# Antibody mutations against a DUF6456 domain-containing protein

The target was a DUF6456 domain-containing protein from Hyphomicrobiales: MASRGVLDPAQVAAADRFRALFEAMGGKGAGAIDYGRERVDGGKAREPITERQMNAGRELARCRDLLGARLYGLVCAVCGEGYALHEVAGKEKRARLVAADMLRMGLDDLAAMWRLATRR

The starting antibody Fv, numbered sequentially along each chain, was: VH: EVQLVQSGAEVKKPGSSVKVSCKASGYTFIYHSISWVRQAPGQGLEWMGEINLLVEIPYYAQKFQGRVTITADESTSTAYMELSSLRSEDTAVYYCAREMRGDPYVFDYWGQGTLVTVSS VL: NFMLTQPHSVSESPGKTVTISCTRSSGSIRSGTVQWYQQRPGSAPTTVIYRYSKRPSGVPDRFSGSIDSSSNSASLTISGLKTEDEADYYCQSYDSDVKEDVFGGGTKLTVL

The two are predicted to dock like this:
């Protein structure tokens, strides 16, 4: 997660909501179908998707449509999977600064979509 | 499975340019930076530069600054390295290598290599 | 700017143990993690050790890595040598001052 000193309250709220949706979808991966698990009863199909998972999946799809693949991927990595920004933004300082700005932009867009901005 | 498949061998004249491709599969392309490393015949490995795919910012080794251009096309999951003003000493096998997610100092998967021969 | 120095070649018999050194010329060996790559003739490099001593999945535990701060070096140790271990070996570390990856000159391992 990016430093909390870098995010404003609306951005933090957006990150927290995104993480909750991400965890509802299984708590792993980039919000896609989890093909990497072989923990199936009877070794056949997975159990049916719960309504909670379907609702989270629809909302995550809205996030992806709003943000585009690159911003959505960054938000998934940092807010969903818990990577530090330097772990996904590379070795070079300028790339990390740009990624931090992109993360803030993505969270601002989510906060706006969810109406988490100040309502005065 | 993770694979990096590079374009075929090339023969070039001095003063021309070469563009080598590296098609990635088996993972989420934008989560990993791509480095380019070359190896002259009978010589060791030499790092040329990288591109961070989340932010699309390249960084080049000082030796190659001004001659190398590293780009990527997210839609085809393909990275490119272009080397201009070719000289005979640029004859080498050129590798793409994936940087490990969370530890970008580590090259965890390598392409098969592309031989570029520069001769008059 | 630092260099990583490796012996040009080493050799040893099957079943024995070999150690390949990687000495950093300036600054501490601890200032950037050291990776080790194996390159068989005609093939691309593959990772056998990363972050000084960790093995990727699928690499036999007879490959191990270590560091020695007093000699400012990292080492790759291969025990129970097999003929299939015959390859070139490269160490690598990141130079944060110039922001470039640095490879050692390479070591040719011959299994007699």
């Amino acid at each position: 997660m990016a430093s909390r000193g870098v995010l404003d309250p609306a951005q933090v709220a957006a990150a927290d909501r995104f993480r909750a949706l991400f965890e509802a979808m299984g708590g792993k991966g980039a919000g896609a179908i989890d093909y990497g698990r072989e923990r199936v009863d009877g070794g056949k199909a997975r159990e049916p998707i719960t309504e909670r998972q379907m609702n989270a999946g629809r909302e995550l799809a809205r996030c992806r449509d709003l943000l585009g693949a690159r911003l959505y991927g960054l938000v998934c990595a940092v807010c969903g999977e818990g990577y530090a920004l330097h772990e996904v933004a590379g070795k070079e300082k300028r790339a990390r600064l740009v990624a931090a700005d992109m993360l803030r932009m993505g969270l601002d867009d989510l906060a706006a979509m969810w109406r988490l901005a100040t309502r005065r | 499975e993770v694979q990096l498949v590079q374009s075929g061998a090339e023969v070039k004249k001095p003063g021309s340019s070469v563009k080598v491709s590296c098609k990635a599969s088996g993972y989420t392309f934008i989560y990993h930076s791509i480095s380019w490393v070359r190896q002259a015949p009978g010589q060791g490995l030499e790092w040329m530069g990288e591109i961070n795919l989340l932010v699309e910012i390249p960084y080049y080794a000082q030796k190659f600054q001004g001659r190398v251009t590293i780009t990527a096309d997210e839609s085809t999951s393909t990275a490119y390295m272009e080397l201009s003003s070719l000289r005979s000493e640029d004859t080498a096998v050129y590798y793409c290598a994936r940087e490990m997610r969370g530890d970008p100092y580590v090259f965890d998967y390598w392409g098969q290599g592309t031989l570029v021969t520069v001769s008059s | 700017n630092f260099m990583l120095t490796q012996p040009h070649s080493v050799s040893e018999s099957p079943g024995k143990t070999v150690t390949i050194s990687c000495t950093r010329s300036s600054g501490s060996i601890r200032s950037g993690t050291v990776q080790w790559y194996q390159q068989r003739p005609g093939s691309a490099p593959t990772t056998v050790i990363y972050r000084y001593s960790k093995r990727p999945s699928g690499v036999p535990d007879r490959f191990s890595g270590s560091i020695d701060s007093s000699s400012n070096s990292a080492s790759l140790t291969i025990s129970g040598l097999k003929t299939e271990d015959e390859a070139d070996y490269y160490c690598q570390s990141y130079d944060s001052d110039v922001k470039e990856d640095v490879f050692g000159g390479g070591t040719k391992l011959t299994v007699l």

All structures and outcomes below were computed, and none was measured.

## Heavy CDR3 and CDR2

The first mutant, heavy P104->D, came out far ahead of the starting design in the prediction. The proline had rested against target G90 and K91, whereas the aspartate made no lasting contact. Elsewhere, heavy Y31 gained a hydrogen bond to the target G73 backbone and packing against A77, heavy L54 reached target A89, and heavy R101 lost its salt bridge to target E81. The benefit may therefore have been indirect. This mutant became the reference, the design on which further mutations were made and judged.

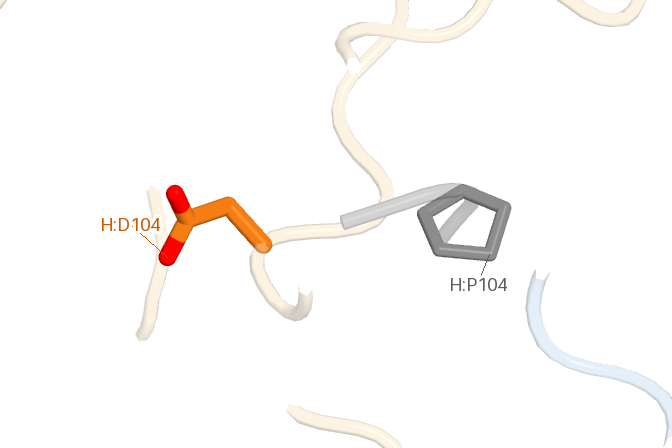
Heavy P104->D, with the old binder laid onto the new pose, the old side chain gray and the new one orange; target residues, blue in close-ups, are too distant to appear here. Dashes in these pictures mark polar contacts in a single prediction; some don't hold up in repeat predictions, and the text doesn't count them.

With heavy E56->G, computed binding went down sharply. The glutamate had packed against target R70 and formed a salt bridge with it. Glycine could supply neither interaction, and the model found no reliable pose for the complex.

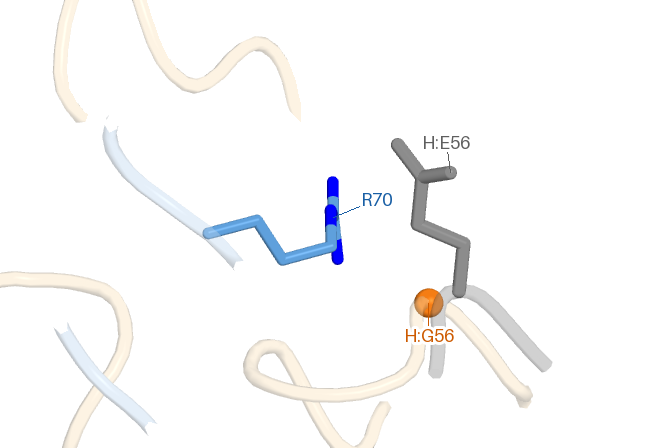
Heavy E56->G, shown with target R70.

Heavy E56->W was predicted to be very damaging. Tryptophan still lay against target R70 but could not pair with its charge, and heavy I30 and L53 also lost their contacts with that arginine. Together, the two substitutions suggested that bulk could not replace the acid here.

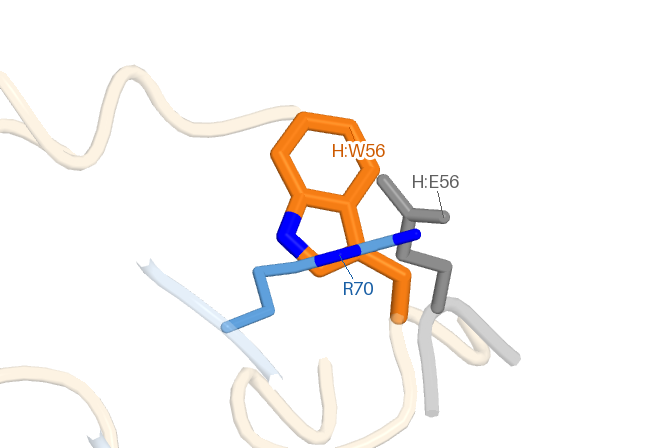
Heavy E56->W beside target R70.

## Heavy CDR3 along target Y83 to K91

Heavy G102->Y made the antibody much less likely to bind, by the model. Glycine had formed a backbone-to-backbone hydrogen bond with target E87. Tyrosine instead packed against target A77, Y83 and V88, and the pose shifted, bringing heavy I30 and Y31 to target A69 while heavy L54 left target V88 and A89.

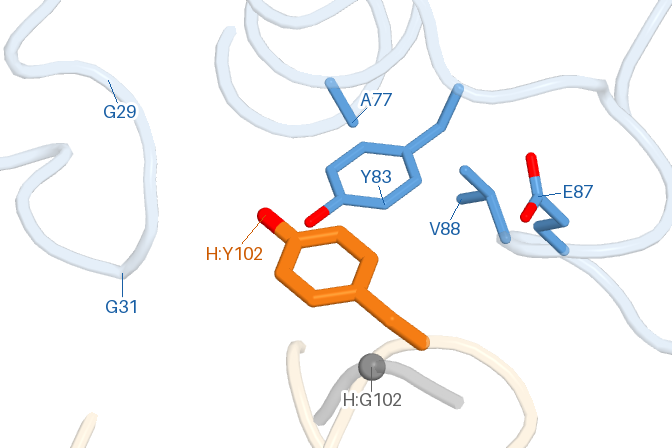
Heavy G102->Y with target G29, G31, A77, Y83, E87 and V88, the old binder laid onto the new pose.

Heavy E99->D was predicted to be tolerated, with essentially no change, and was not carried forward. The shorter acid lost the glutamate's packing and salt bridge with target K91. Gains nearby may have compensated: heavy R101 paired with target E81 again, and heavy D104 touched target G90 and hydrogen-bonded to its backbone.

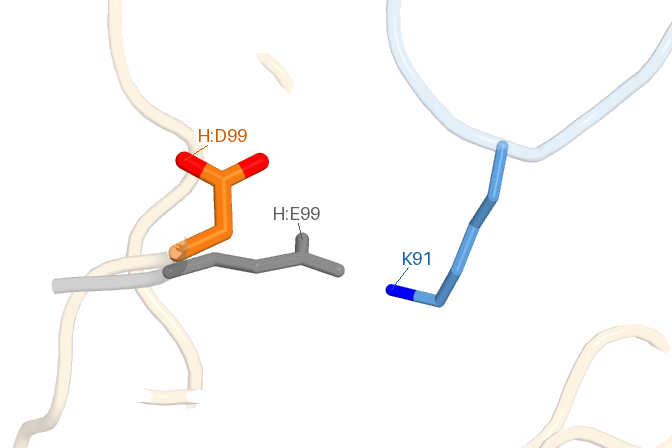
Heavy E99->D, shown with target K91.

For heavy G102->H, the predicted effect was strongly negative. Histidine hydrogen-bonded to the target V88 backbone and packed against V88 and A89, but the backbone bond to target E87 disappeared. Both rings tried here had traded that bond for new contacts, suggesting that the loop needed glycine's small size or flexibility to approach closely.

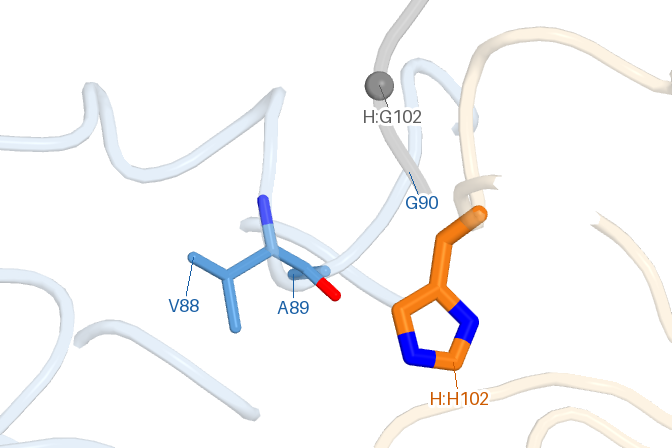
Heavy G102->H with target V88, A89 and G90, the old binder laid onto the new pose.

The heavy R101->Q mutant came out behind the reference in the prediction. Glutamine preserved the hydrogen bond and packing with target Y83 but no longer touched target E87. A long, positive side chain probably suited this patch, given the nearby target acids E81 and E87.

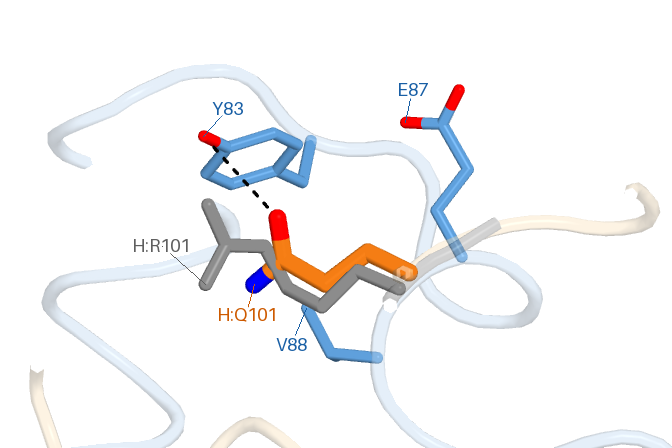
Heavy R101->Q with target Y83, E87 and V88.

## Heavy CDR2 and the hydrophobic patch

Computed binding fell steeply with heavy L54->I. Leucine had contacted target L74, V88, A89 and M102; of these, isoleucine kept only L74, although its backbone still hydrogen-bonded to target R70. Heavy I30 and L53 lost their hold on that arginine. Since the two side chains are equal in size, isoleucine's branch near the backbone was a plausible cause.

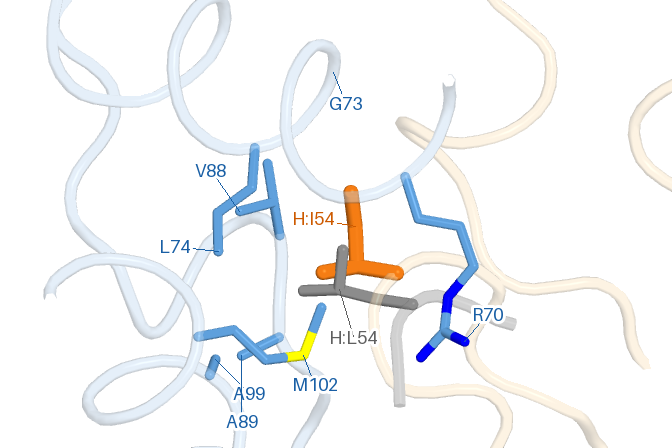
Heavy L54->I among target R70, G73, L74, V88, A89, A99 and M102.

## Light CDR3 and target E92

Light K99->M left the antibody far less likely to bind, by the model. Lysine had lain against target E92, while methionine found no stable partner. That target glutamate lost its hydrogen bond with heavy Y59 and gained one with heavy N52, ending up close to the acidic heavy E50 and E99. Removing the positive charge thus appeared to leave it in repulsive surroundings.

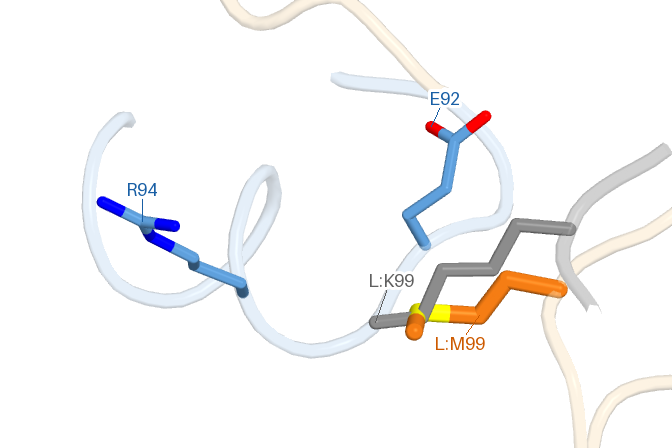
Light K99->M with target E92 and R94.

## Heavy CDR1 and CDR2 along target R70 to A77

The predicted effect of heavy Y31->G was negative. Tyrosine had packed against target G73 and A77 and hydrogen-bonded to their backbones. Glycine kept none of this, and heavy R101 also lost its hydrogen bond to target Y83. A large side chain seemed useful for covering these small helix residues.

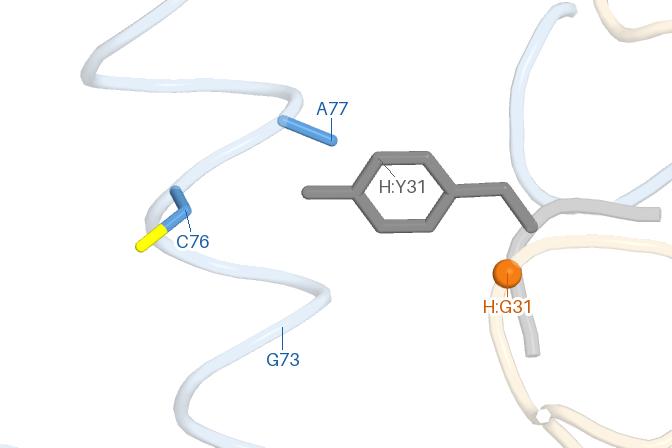
Heavy Y31->G with target G73, C76 and A77.

Heavy L53->W finished far behind in the prediction. The leucine's backbone had hydrogen-bonded to target R70, which tryptophan only grazed. Heavy I30 also slipped from target R70 to G73, and heavy Y31 from target G73 to Y83. The bulky ring may have disturbed how both loops sat on the helix.

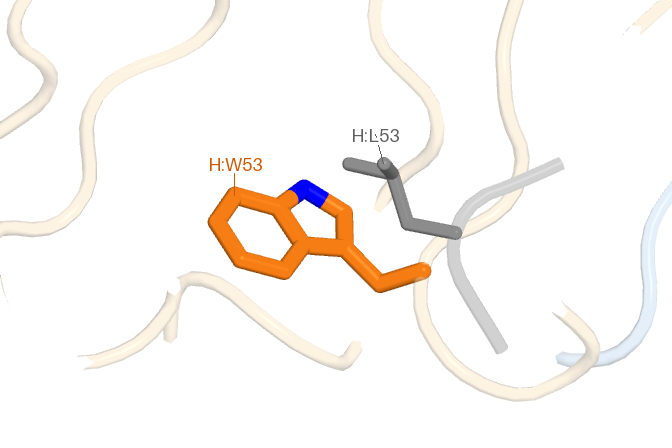
Heavy L53->W, with no target residue near enough to be drawn.

## Around target K91 and the hydrophobic patch

With heavy E99->S, computed binding went up. Serine gave up the glutamate's packing and salt bridge with target K91, but heavy D104 now packed against target G90 and used its backbone to hydrogen-bond to K91. Heavy R101 regained its salt bridge to target E81, while some packing on target A77, V88 and A89 was lost. Aspartate had caused similar changes without a gain, so a neutral residue may have eased crowding among the acids around target K91. This mutant, which retained heavy P104->D, became the reference.

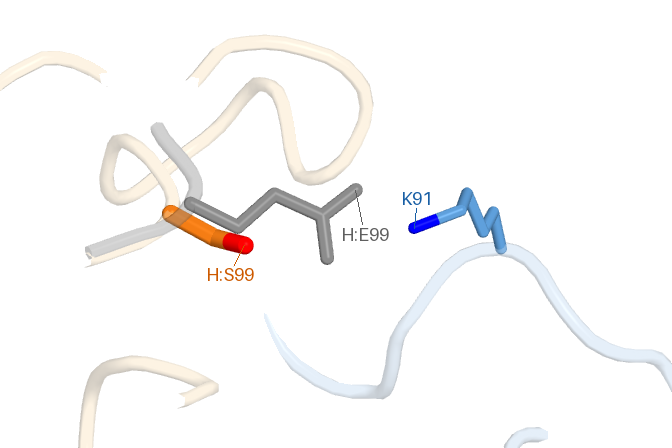
Heavy E99->S, shown with target K91.

Heavy L54->I, made on this new reference, was predicted to be severely damaging. Leucine had packed against target L74 and M102, with a backbone hydrogen bond to target R70. The mutant could not be placed with confidence, so there were no new contacts to interpret, but the model had now preferred leucine in both backgrounds.

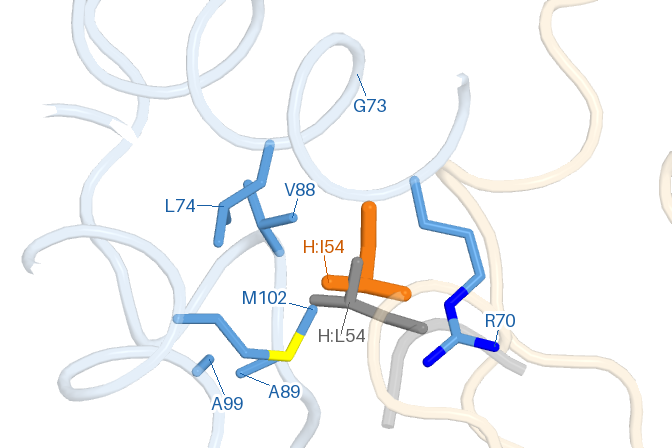
Heavy L54->I, shown with target R70, G73, L74, V88, A89, A99 and M102.

Heavy D104->P restored the starting residue and lowered computed binding. Proline lay against target G90 and K91 but lacked the salt bridge and backbone hydrogen bond that aspartate made to K91 in this reference. Heavy Y105 gained a hydrogen bond to target R96, while heavy I57 left target R94 and A95. Proline, with no charge and no backbone NH, probably made a poorer partner for this loop.

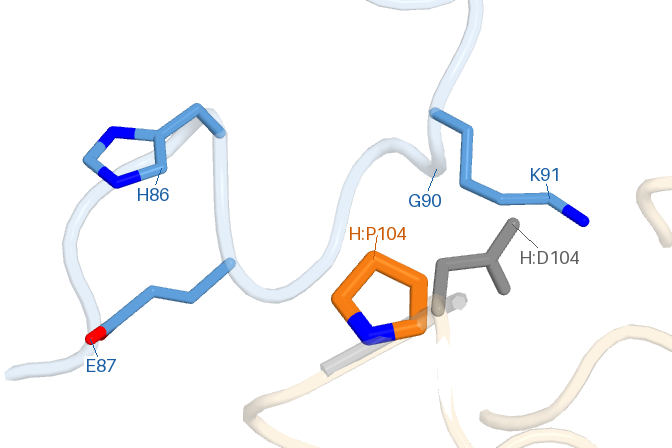
Heavy D104->P with target H86, E87, G90 and K91.

## Heavy CDR1 on the target helix

Heavy Y31->W came out about level in the prediction and was not kept. Tyrosine had touched only target G73 in this reference, whereas tryptophan also covered L74, A77 and V88. Heavy L54 meanwhile lost target L74, so some of the added packing may simply have replaced a neighbor's.

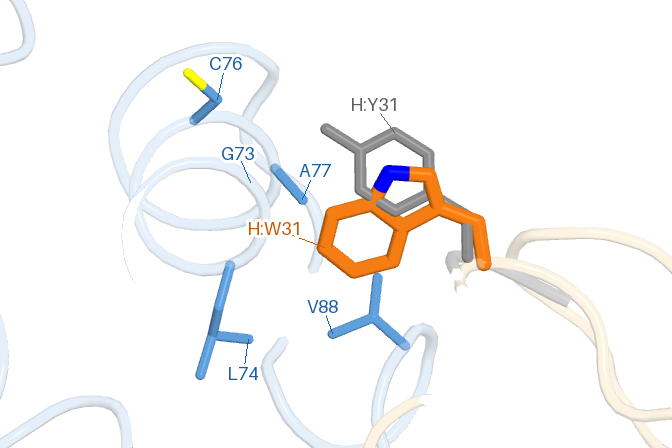
Heavy Y31->W with target G73, L74, C76, A77 and V88.

Heavy I30->L had a large negative predicted effect. Both side chains packed against target R70, so the direct contact did not explain the result. Elsewhere, packing was redistributed and two salt bridges vanished, from heavy E74 to target R70 and from heavy R101 to target E81, which may have contributed.

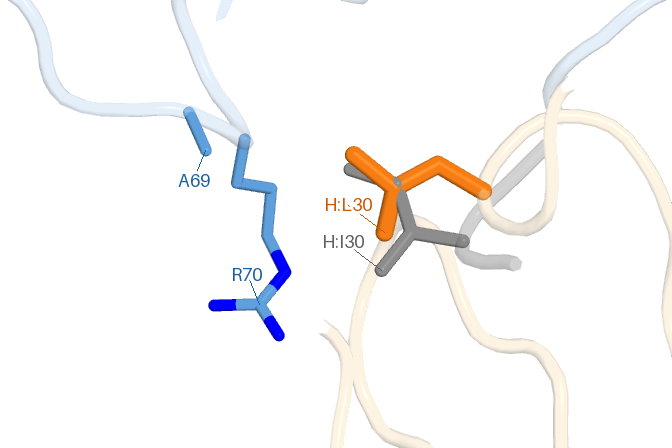
Heavy I30->L with target A69 and R70.

## The whole interface

The best design combined heavy P104->D + heavy E99->S and came out far ahead of the start in the prediction, with a confidently modelled interface: VH: EVQLVQSGAEVKKPGSSVKVSCKASGYTFIYHSISWVRQAPGQGLEWMGEINLLVEIPYYAQKFQGRVTITADESTSTAYMELSSLRSEDTAVYYCARSMRGDDYVFDYWGQGTLVTVSS VL: NFMLTQPHSVSESPGKTVTISCTRSSGSIRSGTVQWYQQRPGSAPTTVIYRYSKRPSGVPDRFSGSIDSSSNSASLTISGLKTEDEADYYCQSYDSDVKEDVFGGGTKLTVL

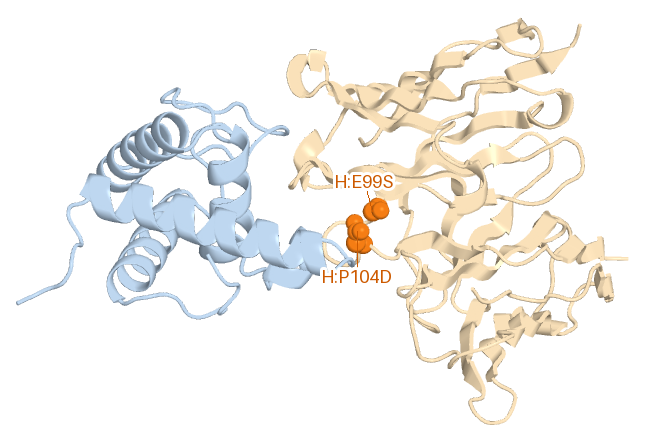
The final complex, with the target pale blue, the binder pale orange and the side chains that differ from the start as orange spheres.

The predictions favored a binder that held two positive target residues, R70 and K91, and covered a hydrophobic patch. At target R70, they preferred an acid at heavy 56, isoleucine at heavy 30 and leucines at heavy 53 and 54, supported by heavy E74. Heavy L54, V55 and I57 supplied aliphatic packing on the target helices, and either tyrosine or tryptophan served at heavy 31.

Target K91 paired with heavy E50, heavy D104 and light D101 and lay against heavy Y105 and light Y94, with small, neutral serine preferred at heavy 99. The model also favored glycine at heavy 102 and positive side chains at heavy 101 and light 99, facing target E81 and E92 respectively. It disfavored removing those charges or the acid at heavy 56, placing rings at heavy 53 or 102, glycine at heavy 31 or proline at heavy 104, and even exchanging leucine and isoleucine at heavy 30 or 54.